Redesigning a nanobody against tail protein X

A glutamate sat on a strand of tail protein X from Anaerotignum, its negative charge bordering a surface of leucine, isoleucine and tyrosine. That surface, formed mostly by strands and a piece of helix, was the site for a nanobody design run. Nothing here was measured in an experiment: the structures and the effects on binding are all computed predictions.

Target sequence: MKVEILGYEDYITAEGDTFDILAFKYYTNEKLSSYIIQANLDYVDTLIFEQGISLSIPILNMTEVPESLPPWRKGETS

Starting nanobody: QVQLQESGGGLVQAGGSLRLSCTVSGRILDTSTFGWFRQAAGKGREFVAAMRWGSGRTYHTDSVKGRFTISKDSAKNTMYLQMNSLKPEDTAVYYCAHTDRLIGNLMPENMDNWGQGTQVTVSS

Modelled complex:
Amino acid sequence: MKVEILGYEDYITAEGDTFDILAFKYYTNEKLSSYIIQANLDYVDTLIFEQGISLSIPILNMTEVPESLPPWRKGETS
Amino acid sequence: QVQLQESGGGLVQAGGSLRLSCTVSGRILDTSTFGWFRQAAGKGREFVAAMRWGSGRTYHTDSVKGRFTISKDSAKNTMYLQMNSLKPEDTAVYYCAHTDRLIGNLMPENMDNWGQGTQVTVSS
């Protein structure tokens, strides 16, 4: 899988946001929360955000096969 | 209901330029995201450039940075893709696409509406 970071946009948190919720909101995939975490390392220890925190959201372009299928279904991939 | 119509494609020699237009019919929201995608023969659609309509923020894939520029004319409800220094590998059908959703992943699956496409052919 290849991910290109195209840029960043500011987001102001709502009460109860988490990195996983934001990854689902922006990417429809909570497993991509690491991209948001890496852009906001000052908040790496924040489990749940209060309202009003400014975060930098990476804007992505993903260009690879997204599914993690067993190799025998799709042939050898990395 | 947003409807999209591309124009401006054609045949051009390598090193040349083309400007594609995407005329938008229907309601455009400040939250709307418009994109240019392309599909070469035998390949999937790939991201080229995008714009947030309200803010004017733009994004370009690395292979076109410095050569392609997305822009808009809000009075005409038209988005453009200026393509300079064209290469044979830029040959593709170019599509205008749109979503009203705030998306952070600019892949084809996240776009809701598509134009019919316009062929760009770059000869060597």

Residues are numbered sequentially along each chain, without an antibody numbering scheme. The nanobody's CDR2 loop, including R52, R57 and Y59, gathered around that glutamate, target E9. Its CDR3 loop, including positions 101 to 111, ran past target Y26 and L60, while its framework met target E4, L6 and N61. Every mutation was in the nanobody, and each variant was compared with the working design, the best so far.

The first design was R52D/Y59I. Binder R52 had formed a salt bridge with target E9, while Y59 lay against target L6, G7, E9 and I59 and hydrogen-bonded to E9. The pair was strongly disfavored by the calculation, which found no reliable binding mode. Aspartate would bring like charge to the glutamate and isoleucine would remove a ring, so either could have been responsible.

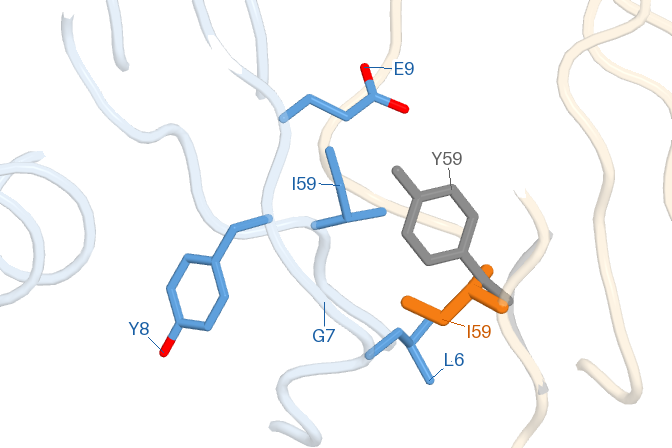
Y59I laid onto the earlier pose near target L6, G7, E9 and I59, with the old side chain gray, the new one orange and target residues blue. Dashes in these pictures mark polar contacts in a single prediction; some don't hold up in repeat predictions, and the text doesn't count them.

Y59N/G104D changed the same tyrosine and a CDR3 glycine whose backbone hydrogen-bonded to the backbones of target Y26 and L60. It came out far behind in the prediction, without a trustworthy complex. Polar side chains probably suited these largely nonpolar surroundings poorly.

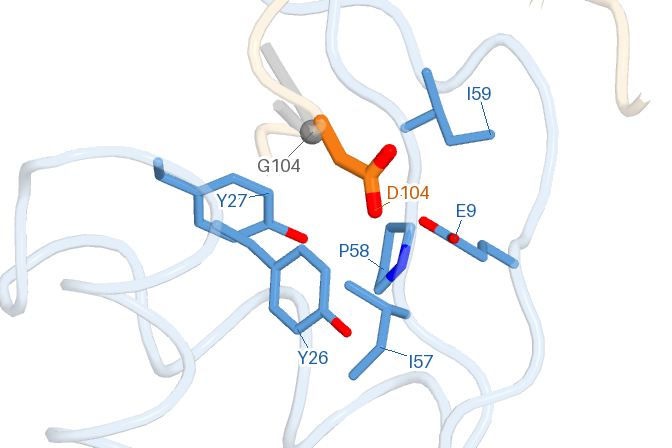
G104D near target E9, Y26, Y27 and I59.

R52Y/N105Y/L106Y introduced tyrosines in both loops. Besides the R52 salt bridge, this involved N105, resting against target Y27 and M62, and L106, which touched target L6 and I59 and shared a backbone hydrogen bond with L60. The set was predicted to diminish binding. Y105 reached target Y27, L32, L60 and N61, Y106 kept the leucine's contacts, and binder R57 took over the salt bridge to E9. However, framework T61 and D62 lost their hydrogen bonds to target E4, suggesting that the larger rings had shifted the nanobody.

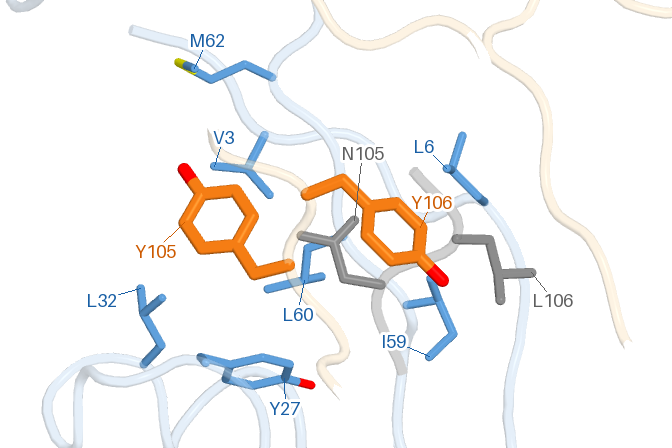
N105Y and L106Y among target L6, Y27, L32, I59 and L60.

Y59F/N105F/L106Y removed the hydroxyl that bonded to target E9 and put rings in place of the CDR3 residues touching target Y27 and L6. The calculation heavily disfavored it and could not place the nanobody with confidence. Adjacent bulky rings may have crowded the loop.

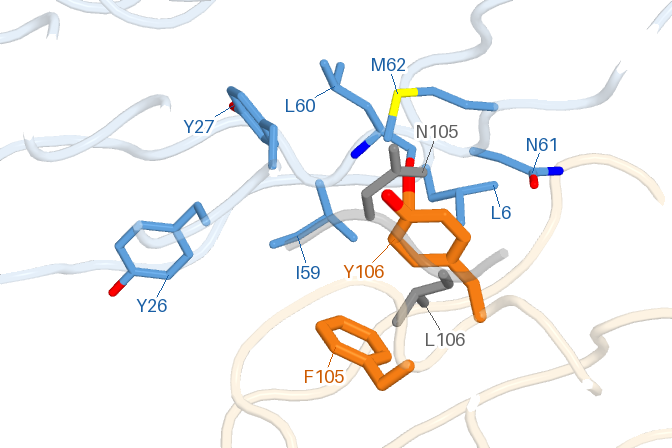
L106Y and N105F beside target L6, Y27, I59 and M62.

Next came Y59H/G104P, replacing the ring over target L6 and G7 and the glycine bonded to target Y26 and L60. A large loss of binding was predicted, with no dependable pose. Proline has no backbone NH to donate, making it a plausible culprit, though histidine also offered less nonpolar surface than tyrosine.

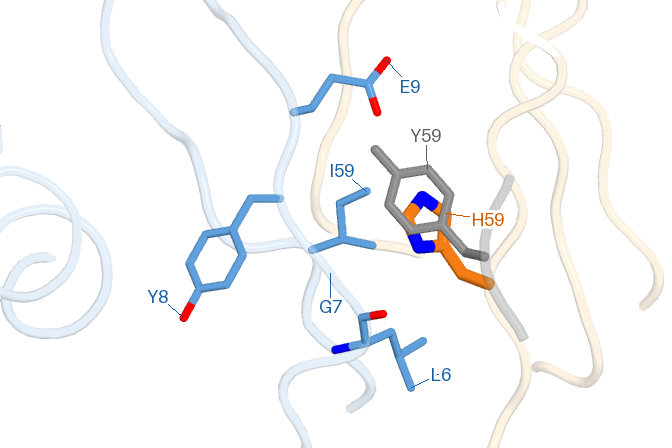
Y59H next to target L6, G7, E9 and I59.

Y59M/L106H altered two residues that both leaned on target L6 and I59. This design fell well behind in the prediction, and its placement was uncertain. A flexible methionine and a polar histidine probably made a poorer cover for that greasy patch.

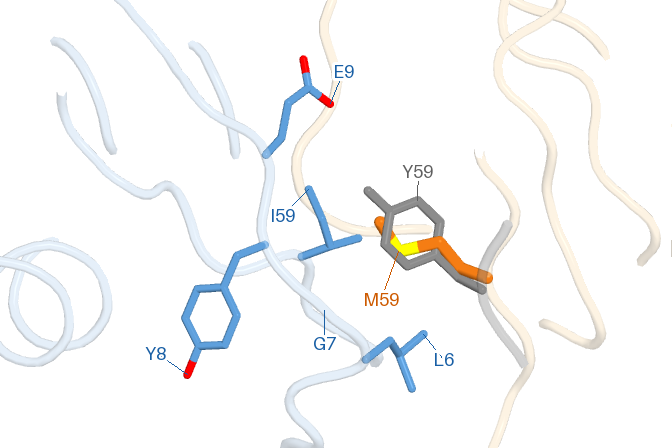
Y59M facing target L6, G7, E9 and I59.

In R57N/N105Y, the arginine had hydrogen-bonded to the backbone of target Y8 and touched E9, and the asparagine had met target Y27 and M62. The result was sharply disfavored by the calculation. Y105 gained broad contact and a backbone bond to target Y26, but N57 only grazed E9 and binder L106 left target L6. Those losses apparently outweighed the added surface.

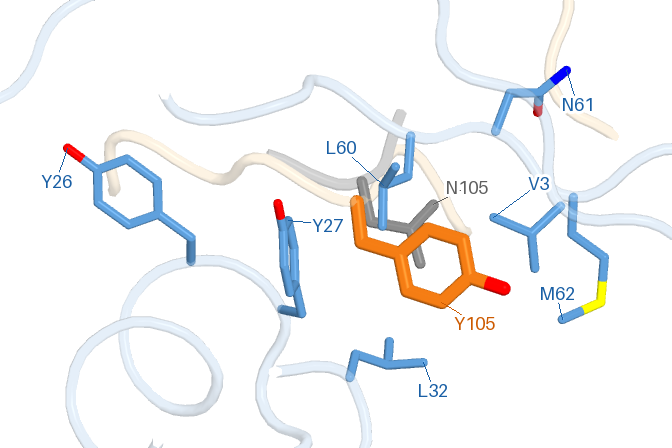
N105Y among target Y26, Y27, L32, L60 and M62.

L102V/G104P/L106I changed the leucine against target Y26, the backbone-bonded glycine and the leucine against target L6 and I59. It was predicted to diminish binding greatly, and no credible complex emerged. Proline and two beta-branched residues may have restricted the loop's shape too much.

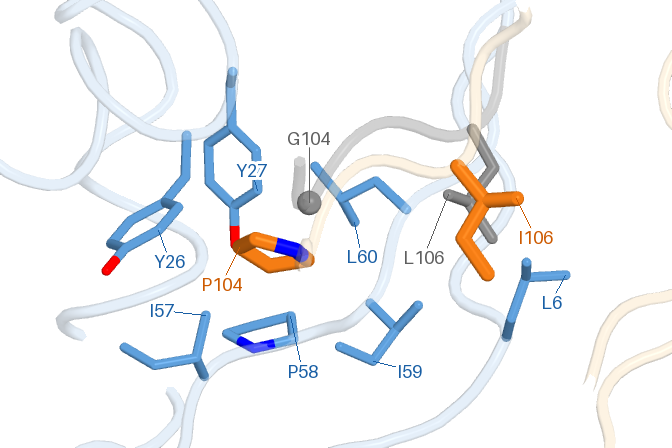
G104P and L106I near target L6, Y26, I59 and L60.

Y59F/L106V trimmed both residues covering target L6 and I59, including the hydroxyl bonded to E9. The prediction was essentially unchanged, and the starting nanobody remained the working design. F59 kept the tyrosine's packing, while V106 held the backbone bond to target L60 and touched L6 and N61. The ring at binder position 59 therefore seemed to matter more than its hydroxyl, and the earlier Y59F/N105F/L106Y result more likely reflected its CDR3 mutations.

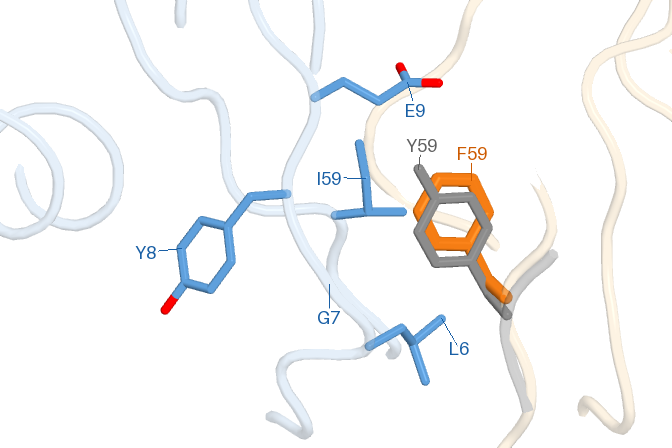
Y59F over target L6, G7, E9 and I59.

L102F/G104F put phenylalanines at two positions that met target Y26, one by side chain and one by backbone. It came out behind in the prediction. F102 made only glancing contact, whereas F104 kept its backbone bonds and reached target E9, Y26, Y27, I57 and I59. The contacts did not clearly explain the decline.

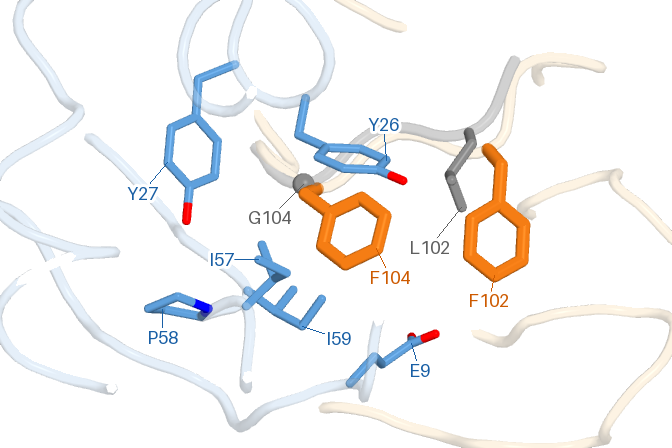
G104F and L102F around target E9, Y26, Y27 and I59.

R57M/L106S replaced the arginine bonded to target Y8 and the leucine on target L6 and I59. The calculation disfavored this pair by a wide margin. M57 lost the Y8 bond and scarcely reached E9. S106 found hydrogen bonds to target N61 and M62 but left L6 and I59, so new polar contacts apparently could not repay the combined losses.

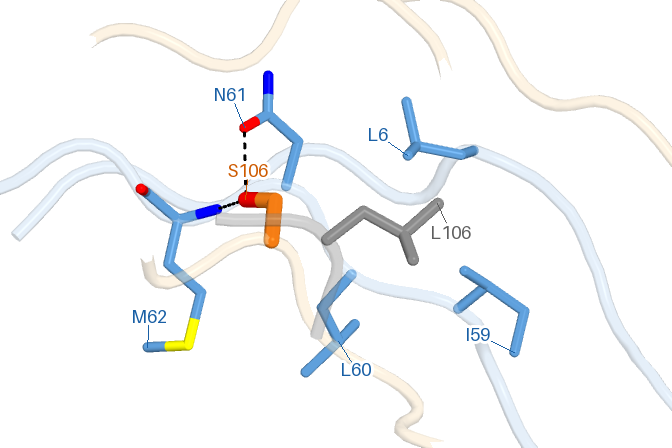
L106S beside target L6, I59, N61 and M62.

L102N/I103Y changed neighbors in CDR3: the leucine had rested on target Y26, which the isoleucine merely brushed. This pair was predicted to boost binding and became the working design. N102 hardly contacted the target, but Y103 settled against target T28, and binder N105 gained a hydrogen bond to the backbone of target Y27. The loop may have seated better near the helix, though neither mutation could be credited alone.

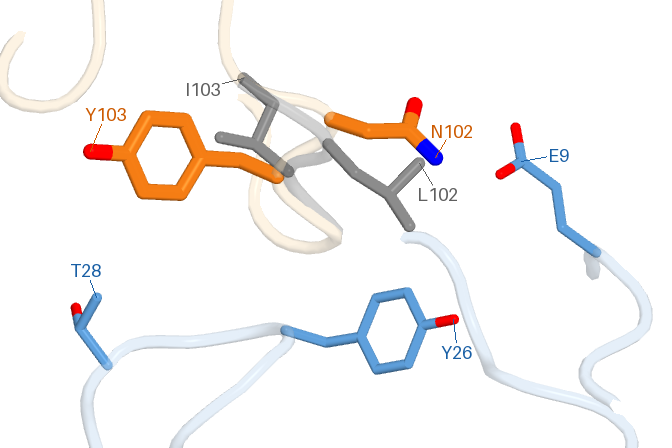
L102N and I103Y near target E9, Y26 and T28.

On that background, Y59W/G104Y/N105L enlarged the ring beside target E9, added a side chain to the glycine bonded to target Y26 and L60, and replaced the asparagine bonded to target Y27. It landed far behind in the prediction. Y104 and L105 made extensive contacts, but W59 lost target G7 and E9, and the salt bridge passed from binder R52 to R57. Extra bulk near the glutamate probably disturbed CDR2.

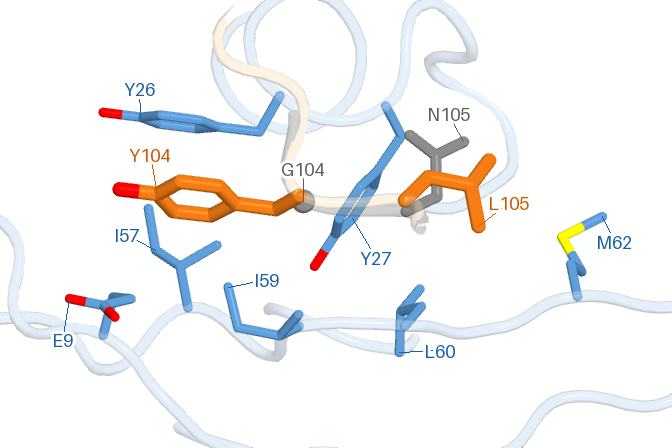
G104Y and N105L among target E9, Y26, Y27, L60 and M62.

Y103L/N105S/L106W replaced the residues touching target T28, Y27 and the L6 patch, respectively. The calculation disfavored the combination. L103 made only faint contact, S105 touched just target L60, and W106 kept I59 but lost L6 and the backbone bond to L60. Tryptophan was probably too large to keep the loop aligned with the strand.

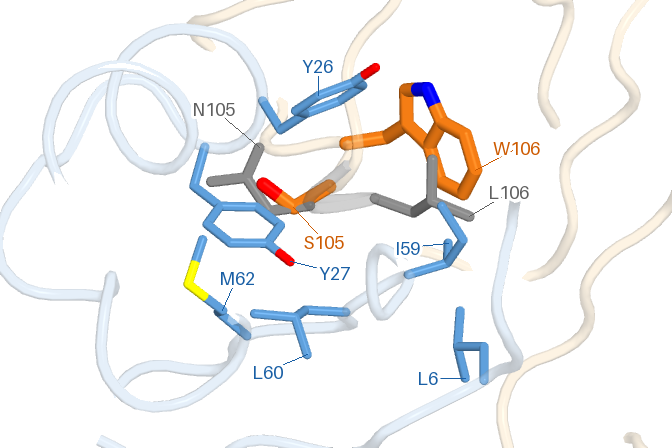
N105S and L106W near target L6, Y27, I59 and L60.

R57F/Y59N changed the CDR2 residues that hydrogen-bonded to target Y8 and E9. Predicted binding diminished steeply, and the nanobody had no well-defined position. Losing both the arginine's hydrogen bond and the tyrosine's broad face likely left little to hold this strand.

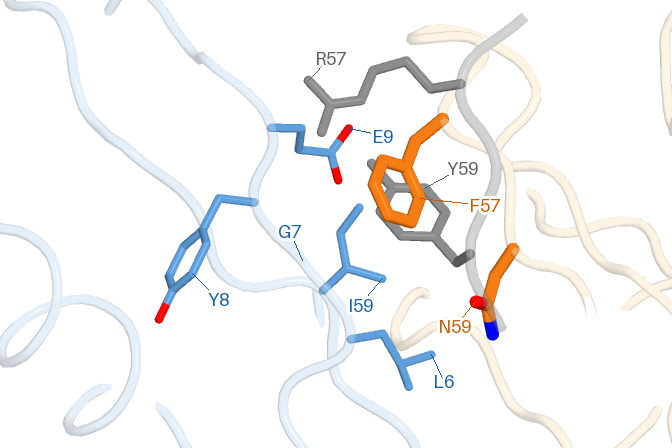
Y59N and R57F by target L6, G7, Y8 and E9.

R101N/L106Y/M107T involved an arginine that skimmed target K25 and T28, the leucine on target L6 and I59, and a methionine against target M62. It was strongly disfavored by the calculation, leaving no convincing pose. Added bulk at binder position 106 and lost packing at 107 were both plausible causes.

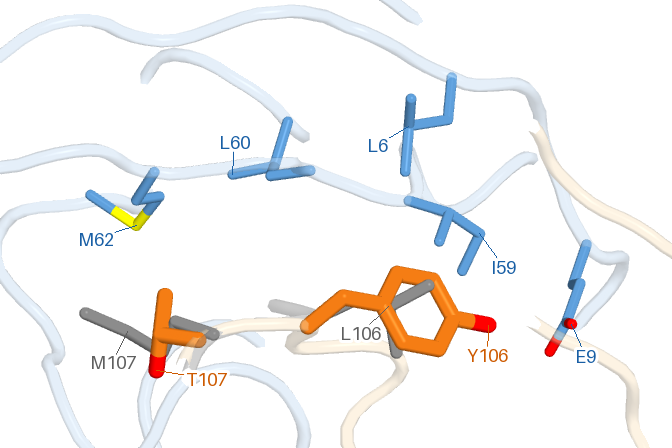
L106Y and M107T laid onto the earlier pose near target L6, I59, L60 and M62.

R52H/Y59I/N105I replaced the salt bridge partner of target E9, the ring beside it and the asparagine bonded to target Y27. The design trailed by a long way in the prediction, with an unresolved binding mode. Histidine is shorter than arginine and mostly neutral, so E9 probably lost its charged partner along with the neighboring ring.

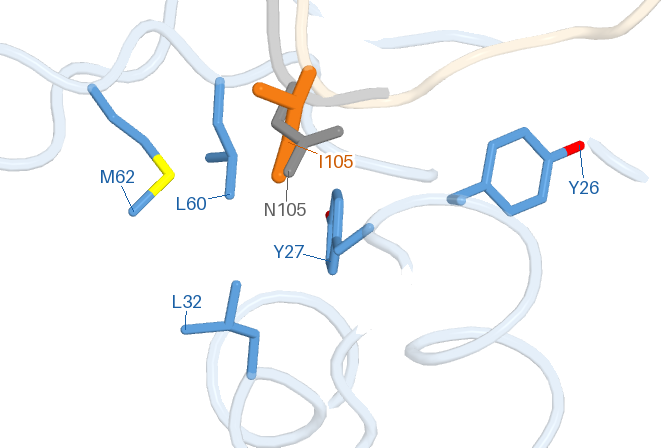
N105I beside target Y26, Y27, L32, L60 and M62.

Y59K/Y103Q exchanged the tyrosine over target L6, G7 and E9 and the one against target T28. The calculation placed it far behind and gave no secure pose. Lysine might pair with E9, but it would be a poor substitute for a flat ring on the nonpolar patch.

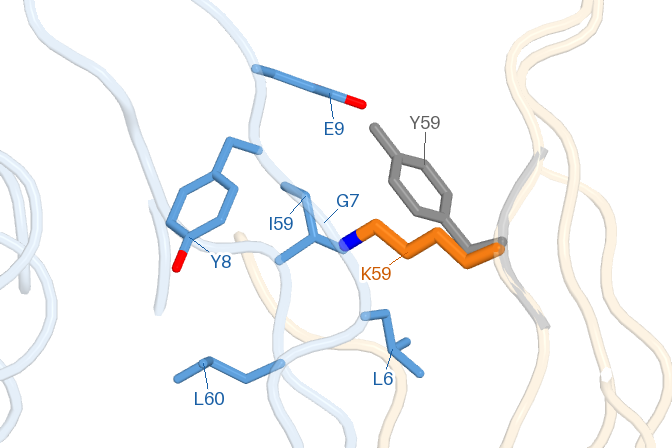
Y59K laid onto the earlier pose near target L6, G7, E9 and I59.

Y103I/N105L/M111F restored the original isoleucine where tyrosine had touched target T28, replaced the asparagine at target Y27 and M62, and changed a methionine with no persistent target contact. It came out ahead in the prediction and became the working design. L105 nestled against target Y27, L60, N61 and M62 and made a backbone bond to Y26, while I103 only brushed Y26 and F111 stayed off the interface. Leucine's packing was a plausible source of the gain, although it was never isolated and had not rescued Y59W/G104Y/N105L.

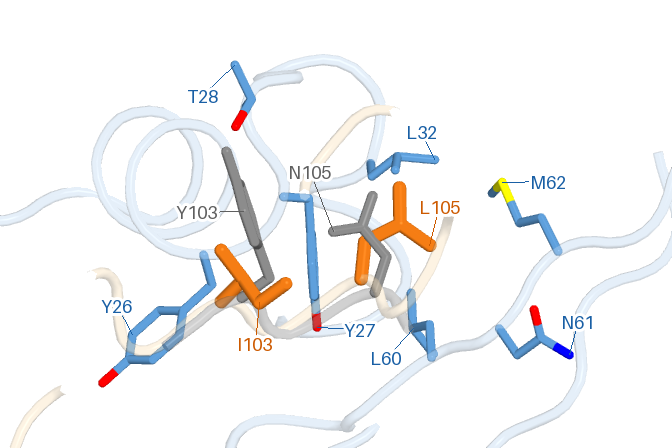
N105L and Y103I among target Y26, Y27, T28, L60 and M62.

That design was the overall best, carrying L102N/N105L/M111F relative to the start. It was strongly favored over the starting nanobody by the calculation, with a confidently predicted interface.

Final nanobody: QVQLQESGGGLVQAGGSLRLSCTVSGRILDTSTFGWFRQAAGKGREFVAAMRWGSGRTYHTDSVKGRFTISKDSAKNTMYLQMNSLKPEDTAVYYCAHTDRNIGLLMPENFDNWGQGTQVTVSS

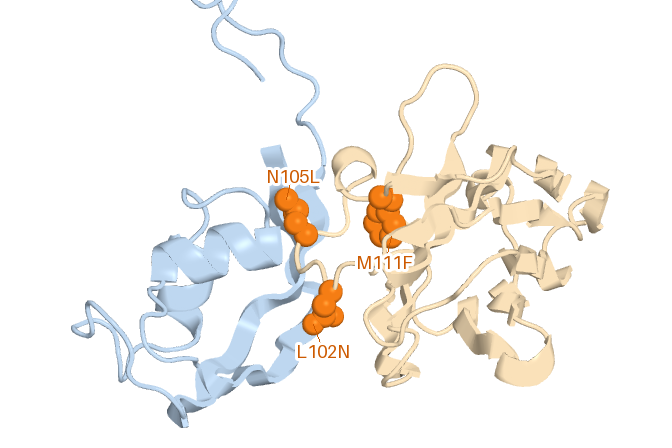
The whole final complex, with the target pale blue, the nanobody pale orange and side chains that differ from the start as orange spheres.

For this target, the predictions favored binder arginines at 52 and 57, pairing with target E9 and the backbone of Y8, and a six-membered aromatic ring at 59 over target L6, G7 and I59. In CDR3, they favored glycine at 104 and moderate aliphatic side chains at 105 and 106: leucine against target Y27, L60 and M62, then leucine or valine against L6. These supported backbone hydrogen bonds to target Y26 and L60. Binder F47, T61, D62, R101 and M107 completed the interface, while 102 and 103 tolerated change.

The calculation disfavored designs that removed either CDR2 arginine, put anything tested but phenylalanine in place of Y59, replaced G104, or brought large rings or polar side chains to 106. Because mutations always came in groups, these preferences are inferences, but they consistently favored a compact fit that preserved the backbone pairing over simply adding contact.